# Substitutions at a nanobody interface with a bacterial DUF2922 protein

This site on a bacterial DUF2922 domain-containing protein asks a binder to satisfy several kinds of chemistry at once. A strand and the loop after it expose backbone groups that need hydrogen-bond partners when water is displaced. Beside them, methionines and aliphatic side chains form a nonpolar patch, bordered by acidic residues on a helix.

Target sequence: MFMVIIKWKDGTSSSMNLSIQHAPANPTEEDFKDLLTMTKAVVDTALNDGSFPGRSKKDLDTIEIITTSAN

Starting nanobody sequence: QVQLQESGGGLVQAGSSLRLACAATGSFFGSLDVGWYRQAPGKQRGMVAIITSDGSTKYADSVKGRFTISRDNAKNTVYLQMNSLKPEDTATYYCHAKLYWQVEGTPLPHDYWGQGTQVTVSS

Folding the sequences together gives this model.
């Protein structure tokens, strides 16, 4: 189980839950790089669709992906 | 990024066997549904065999009993064993993988294709 953390330039954050069917228990660095690439496209679409009210791409600082379960 | 590389194609006589391999690089191999599709000139690309991430298999009627799909998760590779080859099996064979992922419960499948490998079966 993963969580996408979206950090805005004003210091606040938003989050989205992310799951992959049969995901590995210990994702590799390469797994996170691929996942981040896929997720950036989703966040871009969500910004354009107004899924984050009052936010645009100019407000975006960083996107991080974390695991939400212990190993 | 998942990248798929096919190998094992070639020119063989009818009745022969070939083993195709699809080596995956990149992420989440154990989460992929992987399959083989084929396309002959002037035809649409059609499913040959699929092996799901949990190991379930599906075959086109035209290849049942002759072809076997398998996966080796330690090698990040899916194989297609092709026995009793016929001239009708002549095609470019493509590896396909699909990753099922969800954001906020919404499914967002992602598809990957290999470059293809030629199989030619002469009579």
């Amino acid at each position: 189980m993963f969580m996408v953390i979206i950090k805005w330039k004003d210091g606040t954050s938003s989050s989205m839950n992310l799951s992959i069917q049969h995901a590995p228990a210990n994702p590799t660095e390469e797994d996170f790089k691929d996942l981040l690439t896929m997720t950036k496209a989703v966040v871009d679409t969500a910004l354009n669709d107004g899924s984050f009210p009052g936010r645009s791409k100019k407000d975006l600082d960083t996107i991080e992906i974390i695991t939400t379960s212990a190993n | 990024q998942v990248q798929l590389q096919e190998s094992g194609g070639g020119l063989v006589q009818a009745g022969s066997s070939l083993r195709l391999a699809c080596a995956a690089t990149g992420s989440f191999f154990g989460s992929l549904d992987v399959g083989w599709y084929r396309q002959a000139p002037g035809k649409q690309r059609g499913m040959v065999a699929i092996i799901t991430s949990d190991g379930s298999t599906k075959y086109a009627d035209s290849v049942k009993g002759r072809f076997t799909i398998s996966r080796d998760n330690a090698k990040n590779t899916v194989y297609l064993q092709m026995n009793s080859l016929k001239p009708e099996d002549t095609a470019t064979y493509y590896c396909h993988a699909k990753l099922y992922w969800q954001v906020e419960g919404t499914p967002l499948p992602h598809d990957y294709w290999g470059q293809g490998t030629q199989v030619t079966v002469s009579s």

All structures and effects on binding described here come from computation, not experiment. Numbering is sequential along each chain and follows no antibody scheme.

In the starting model, the binder's third complementarity-determining region (CDR3) runs along the target strand, with Tyr100, Gln102 and Glu104 pairing backbone to backbone with target Gln21, Ser19 and Asn17. Binder Leu99, Trp101 and Val103 cover the nonpolar patch. In CDR1, Ser27 hydrogen-bonds to target Asp31, Phe28 lies between the target's loop and helix, and Ser31 meets the loop backbone. Each mutant is made from, and compared with, the best design so far, called the working design.

## CDR1 at the target loop

The predicted affinity of the binder decreases following Ser31Val. Binder Ser31 hydrogen-bonds to the backbone of target Gln21 and His22, whereas the valine mutant cannot be placed reliably on the target. Valine is branched and has no hydroxyl, so it plausibly crowds the loop while leaving its polar groups unpaired. Serine stays.

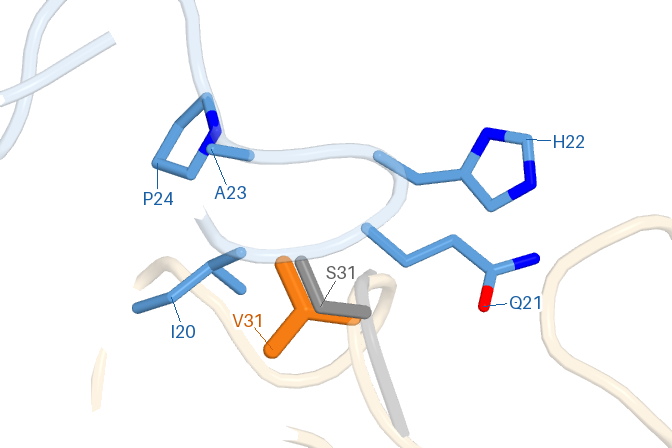
Ser31Val overlaid on the earlier pose near target Gln21 and His22, with the old side chain in gray, the new one in orange and target residues in blue. In every panel, a dashed line is a polar contact in that particular model; only those that persist from model to model count as bonds in the text.

Taken together, Gly30Lys and Ser31Arg appear to disfavor binding in the model. Binder Gly30 only grazes target His22, while Ser31 bonds to the loop backbone. With long, cationic side chains at both positions, no dependable binding mode emerges. Loss of the serine could be explanation enough, but the substitutions are not separated here, and neither is kept.

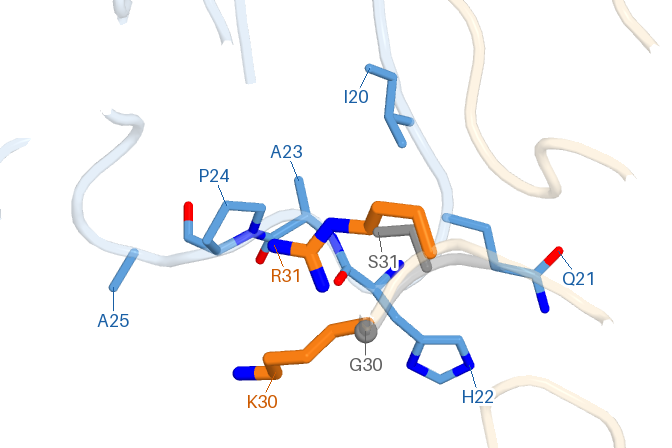
Gly30Lys and Ser31Arg overlaid on the earlier pose, beside target Ile20 through Ala25.

## CDR3 on the nonpolar patch, and the neighboring CDR1

For Val103Ile, the computed binding outlook is likely positive. Binder Val103 rests against target Met16 and Val42; isoleucine keeps both and also reaches Leu18. Its extra carbon probably fills space between strand and helix while preserving the β-branching that suits an extended backbone. Elsewhere, binder Ser53 and Tyr100 gain packing against target His22 and Gln21, respectively, and binder Glu104 loses its packing against Asn17. This mutant becomes the working design.

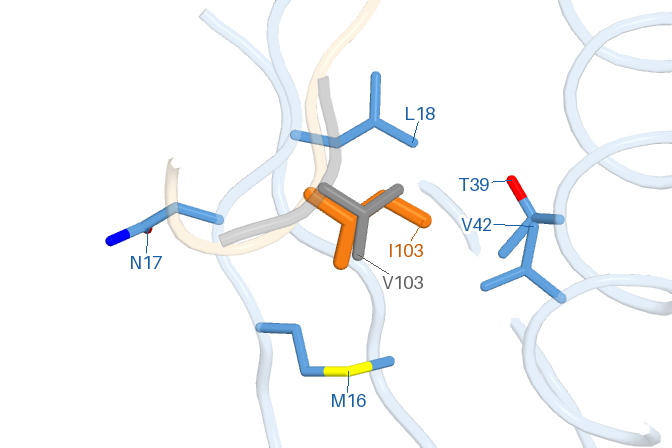
Val103Ile among target Met16, Leu18 and Val42.

Relative to that design, predicted affinity falls sharply following Gly26Arg and Gln102Asn. Binder Gly26 lies at the fringe of target Glu30 and Asp34, and binder Gln102 pairs with target Ser19 through backbone atoms that asparagine also has. The mutant has no trustworthy pose, so the contacts cannot show which substitution is responsible. Both are discarded.

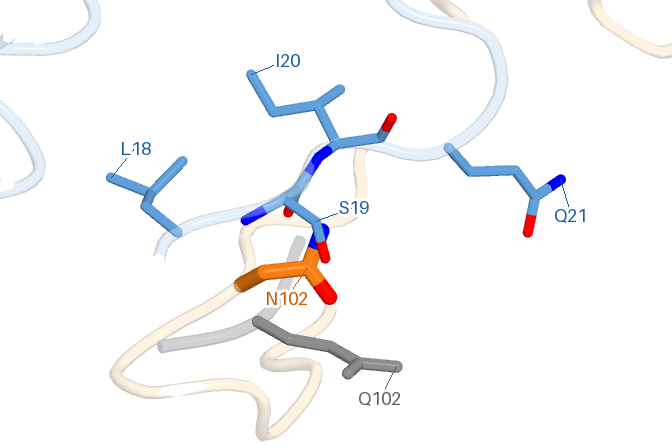
Gln102Asn overlaid on the earlier pose, alongside target Leu18 through Gln21.

Taken on its own, Ser31Lys appears to disfavor modelled binding strongly. In the working design, the serine hydrogen-bonds to the backbone of target His22; with lysine, the binder's placement becomes uncertain. Lysine can donate hydrogen bonds, but its amine probably lies too far out to replace a short hydroxyl. The working design is unchanged.

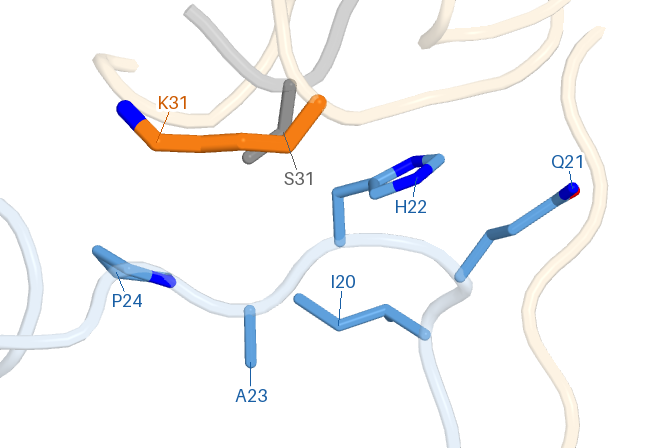
Ser31Lys beside target Ile20 through Pro24.

The predicted binding outlook for Trp101Ile with Leu108Tyr is likely positive. Binder Trp101 contacts target Leu18, Ile20, Leu35, Met38 and Val42, whereas the smaller isoleucine settles on Ile20 and Met38. Tyrosine at binder position 108 lies against target Val42, as leucine does. Around them, binder Asp54 in CDR2 gains hydrogen bonds to target Gln21 and His22, and binder His110 meets Met38, while binder Ser27 loses its packing on target Asp31 and Asp34 and its hydrogen bond to Asp34.

Removing the bulky indole may let the surrounding loops seat more closely, although neither substitution can be credited alone. Both are carried forward.

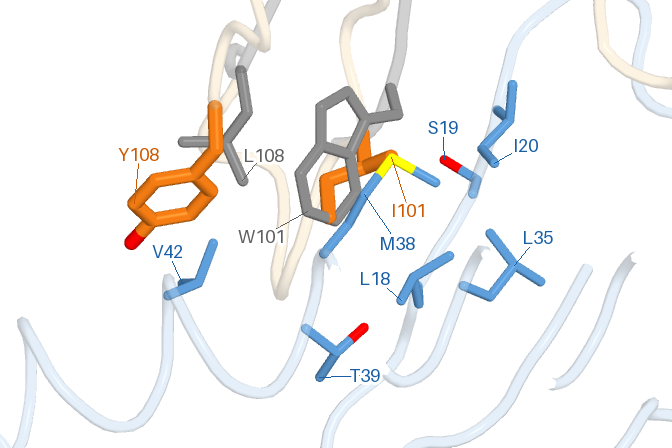
Trp101Ile and Leu108Tyr with target Leu18, Ile20, Met38 and Val42.

Against this new working design, expected affinity decreases greatly following Ser31Ile. The hydroxyl that bonds to the backbone of target Gln21 and His22 is removed, and no reliable complex is obtained. As with valine and lysine, the likely difficulty is a larger side chain in a close, polar space. Ser31 is retained.

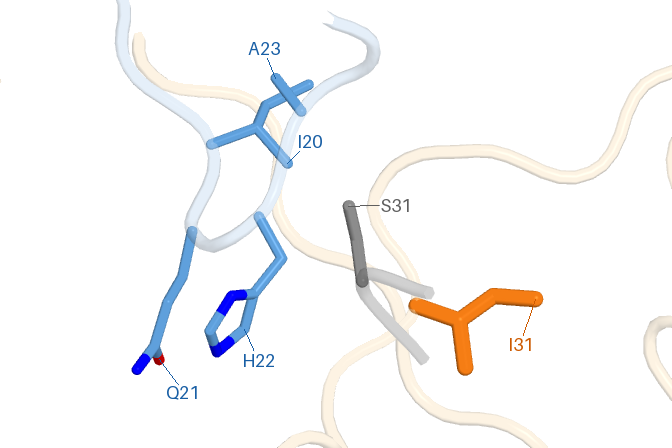
Ser31Ile overlaid on the earlier pose, next to target Ile20 through Ala23.

By itself, Gly30Ser appears to be binding-neutral in the model. Where glycine only brushes target His22, serine hydrogen-bonds to its backbone. Binder Ser27 also gains contacts with target Glu30, Asp31 and Asp34, but binder Asp54 loses its bonds to Gln21 and His22. These changes may offset one another, and the working design keeps glycine.

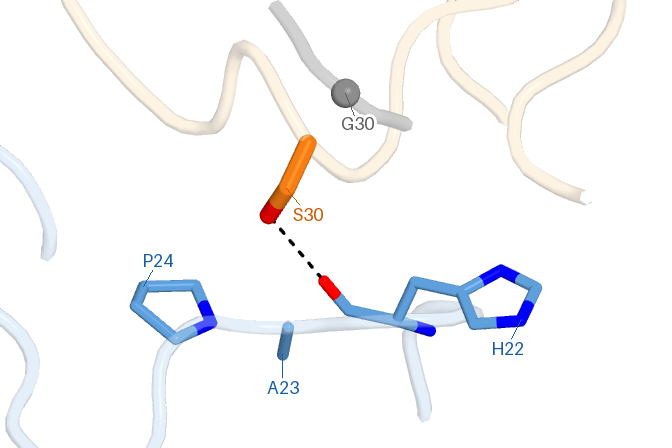
Gly30Ser near target His22, Ala23 and Pro24.

For Ser31Pro with Asp54Leu, the computed binding outlook is strongly negative. Both original binder residues hydrogen-bond to target Gln21 and His22, which neither new side chain can do. The binder shifts, bringing Pro31 against target Met38 and leaving Leu54 in marginal contact with Ile20 and Gln21. Binder Gln1, Ser27 and Phe28 lose contacts with target Asp34, Asp31 and Ile20, respectively. The polar contacts with the loop thus seem to help position the whole binder. Neither substitution is kept.

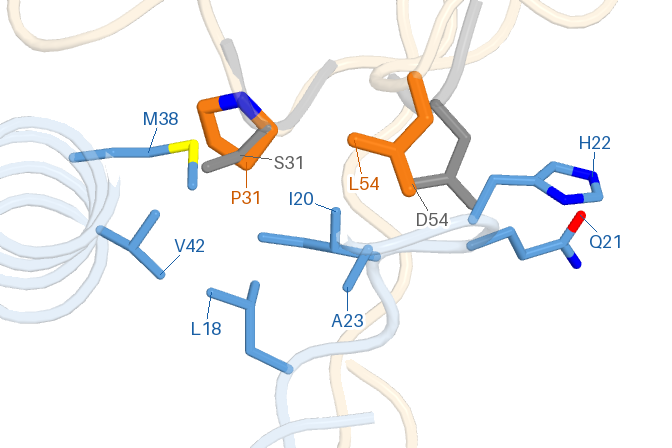
Ser31Pro and Asp54Leu with target Ile20, Gln21, His22 and Met38, the old binder overlaid on the new pose.

## The interface rim and the target helix

Predicted affinity increases following Tyr100Thr. In the working design, binder Tyr100 makes only glancing contact with target Ser19 and Ile20, and threonine does the same, so the contacts do not explain the gain. One possibility is that β-branched threonine favors the extended shape of CDR3 along the target strand. Thr100 joins the working design.

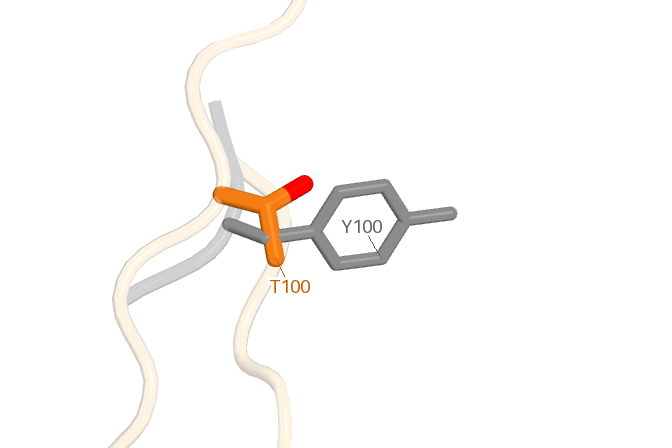
Tyr100Thr, with no target residue close enough to be drawn.

Taken alone, Tyr108Trp appears to disfavor binding strongly in the model. Binder Tyr108 sits against target Val42, but tryptophan lies on Glu29 and Phe32 in a shifted pose. Binder Gln1 and Asp54 lose hydrogen bonds to target Asp34 and Gln21, and binder Ser27 leaves Pro24. The fused ring may be too large to fit beside Val42 in the original arrangement. Tyrosine stays.

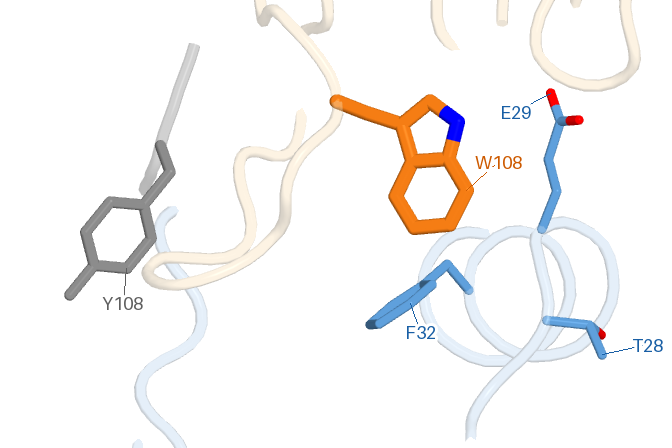
Tyr108Trp with target Thr28, Glu29 and Phe32, the old binder overlaid on the new pose.

The modelled binding outlook for Ser27Val with Tyr112Arg is strongly negative. Binder Ser27 touches target Pro24 and hydrogen-bonds to Asp31; valine instead presents a nonpolar surface to the acidic Glu30, Asp31 and Asp34. Binder Tyr112 scarcely reaches target Met38, and arginine finds no stable partner. Binder Asp54 loses its loop hydrogen bonds, although Ser53 gains one to target His22. Covering carboxylates without bonding to them is a plausible cost, but a contribution from Arg112 cannot be excluded. The pair is dropped.

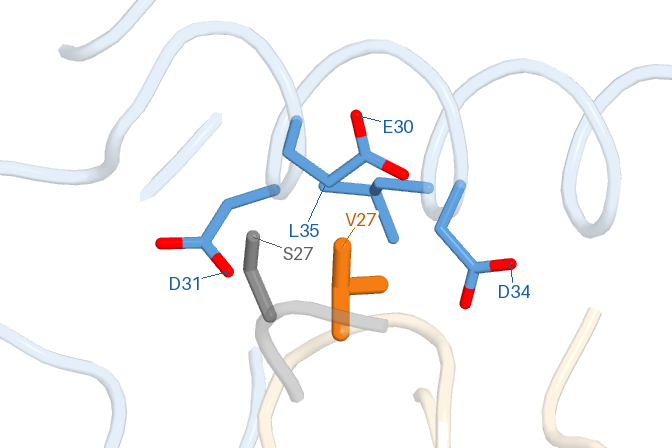
Ser27Val with target Glu30, Asp31 and Asp34, the old binder overlaid on the new pose.

Computed affinity is maintained following Tyr108His. Histidine rests on target Val42 just as tyrosine does, which suggests that a single ring is sufficient and that the phenolic hydroxyl adds little. With no clear gain, the working design retains Tyr108.

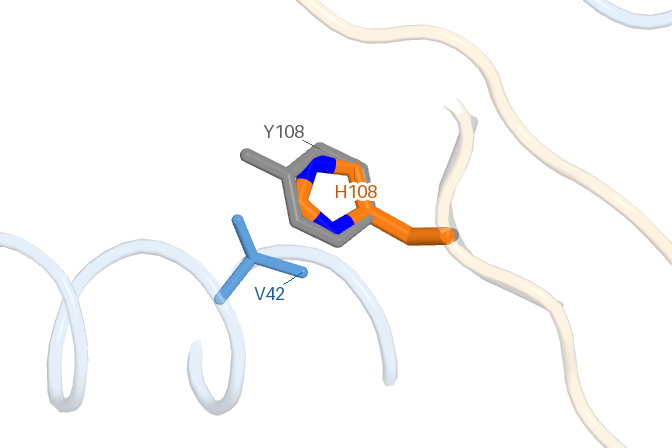
Tyr108His beside target Val42.

On its own, Tyr108Gly is predicted to disfavor binding strongly. It removes the side chain that covers target Val42, and the mutant cannot be positioned with confidence. Lost packing and a more flexible CDR3 may both contribute. Together with the tryptophan and histidine mutants, this points to a preference for intermediate bulk, and tyrosine remains.

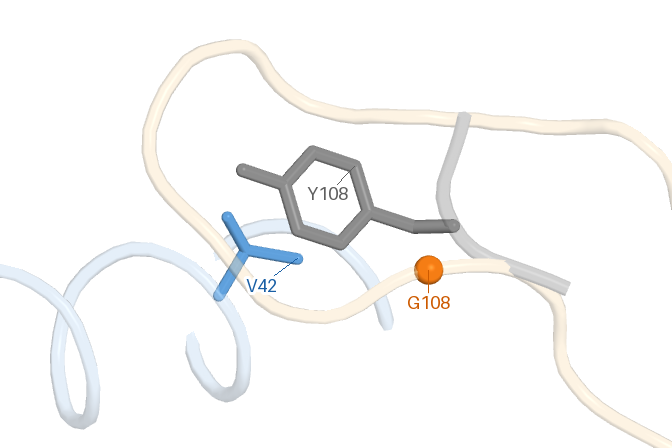
Tyr108Gly overlaid on the earlier pose, near target Val42.

## CDR1 beside the loop and helix, and CDR3 at the strand

For Gly30Arg, the predicted binding outlook is likely neutral. Arginine, like glycine, only skims target His22, so its side chain presumably faces solvent. This tolerance suggests that Ser31Arg is the more damaging half of the earlier pairing with Gly30Lys, although lysine is not tested alone at position 30. Gly30 is kept.

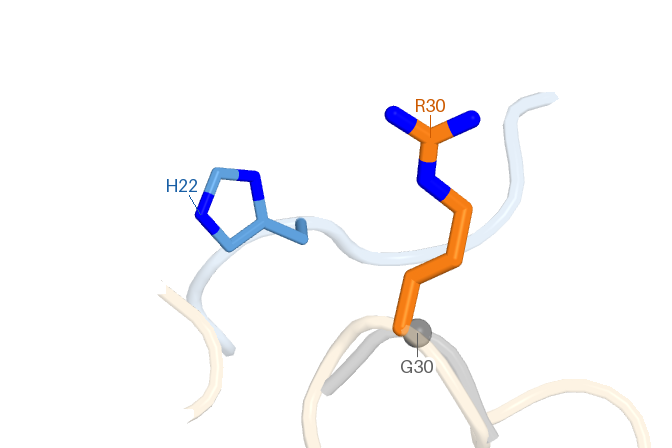
Gly30Arg next to target His22.

Expected affinity decreases greatly following Ser27Leu and Ile103Phe. Binder Leu27 trades the serine's hydrogen bond and Pro24 contact for packing against target Asp31, Asp34, Leu35 and Met38. Binder Phe103 keeps target Met16, Leu18 and Val42 and extends to Val4, Val43, Ala46 and Phe52. Binder Tyr108 gains target Thr45, while Asp54 again loses its loop bonds. The wider nonpolar contact may fail to repay the lost polar interactions, or the ring may distort the fit; the two substitutions cannot be separated. Neither is carried forward.

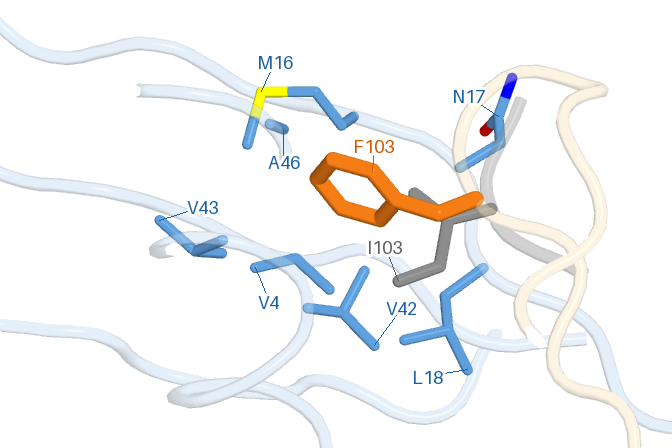
Ile103Phe among target Val4, Met16, Leu18, Val42, Val43 and Ala46.

In isolation, Ser27Arg appears to disfavor modelled binding. Arginine replaces the serine's hydrogen bond to target Asp31 with a salt bridge and lies along Glu30, Asp31 and Asp34, yet binder Asp54 loses its bonds to target Gln21 and His22. That loss accompanies every larger residue tried at position 27, suggesting that bulk here alters how the binder sits, even when the charge is complementary. Serine stays.

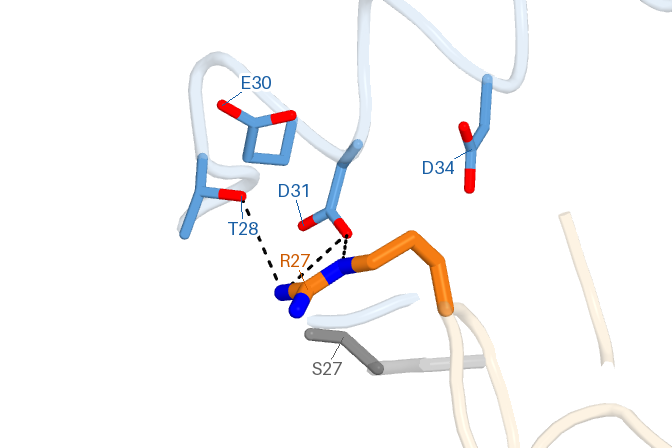
Ser27Arg with target Glu30, Asp31 and Asp34, the old binder overlaid on the new pose.

## CDR3 against the target helix

The computed binding outlook for Leu99Asp with Tyr108Trp is strongly negative. Binder Leu99 and Tyr108 cover target Met38 and Val42, respectively, and the mutant yields no dependable pose. A carboxylate is a poor chemical match for methionine, but Tyr108Trp is already very unfavorable alone, so the cost of Leu99Asp is unknown. Both are discarded.

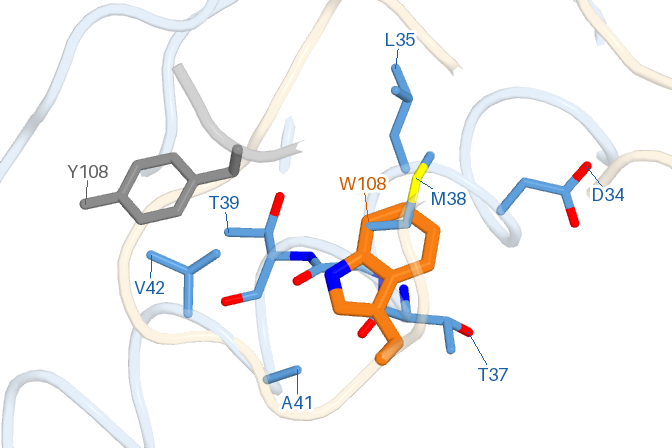
Tyr108Trp overlaid on the earlier pose, near target Met38, Ala41 and Val42.

## The interface as a whole

The best design overall carries Tyr100Thr, Trp101Ile, Val103Ile and Leu108Tyr. It is predicted to bind far better than the starting nanobody, and its interface is modelled with confidence.

Final nanobody sequence: QVQLQESGGGLVQAGSSLRLACAATGSFFGSLDVGWYRQAPGKQRGMVAIITSDGSTKYADSVKGRFTISRDNAKNTVYLQMNSLKPEDTATYYCHAKLTIQIEGTPYPHDYWGQGTQVTVSS

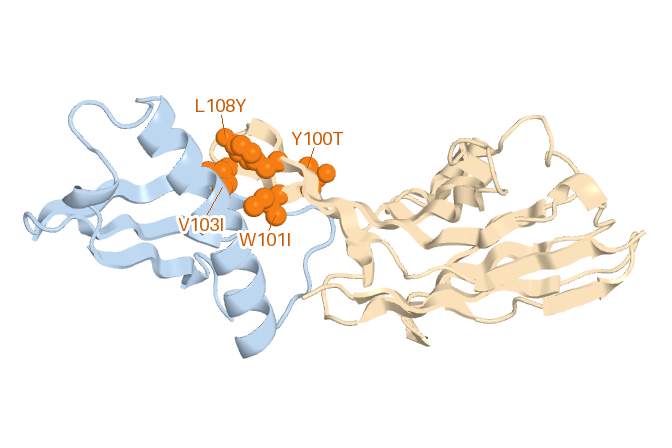
The final complex, with the target in pale blue, the binder in pale orange and side chains that differ from the start as orange spheres.

The predictions favor a CDR3 that pairs with target Asn17 and Ser19 through the backbone of Glu104 and Gln102, and covers the nonpolar patch with moderately sized side chains. In the final model, binder Ile103 meets target Met16, Leu18 and Val42; binder Ile101 meets Leu18, Ile20 and Met38; and binder Leu99 and His110 also cover Met38. Binder position 108 accepts tyrosine or histidine against target Val42, and position 100 prefers threonine to tyrosine despite making little contact.

On the polar side, the predictions favor small hydroxyl-bearing residues near the binder's well-packed Phe28: Ser27 for target Asp31, and especially Ser31 for the backbone of Gln21 and His22, a pair that binder Asp54 also engages. Binder position 30 tolerates serine or arginine without clear benefit. The changes to avoid are larger or nonpolar replacements for Ser27 and Ser31, and either tryptophan or glycine at position 108. Added packing or a new salt bridge brings no predicted gain in the mutants that give up these serine hydrogen bonds.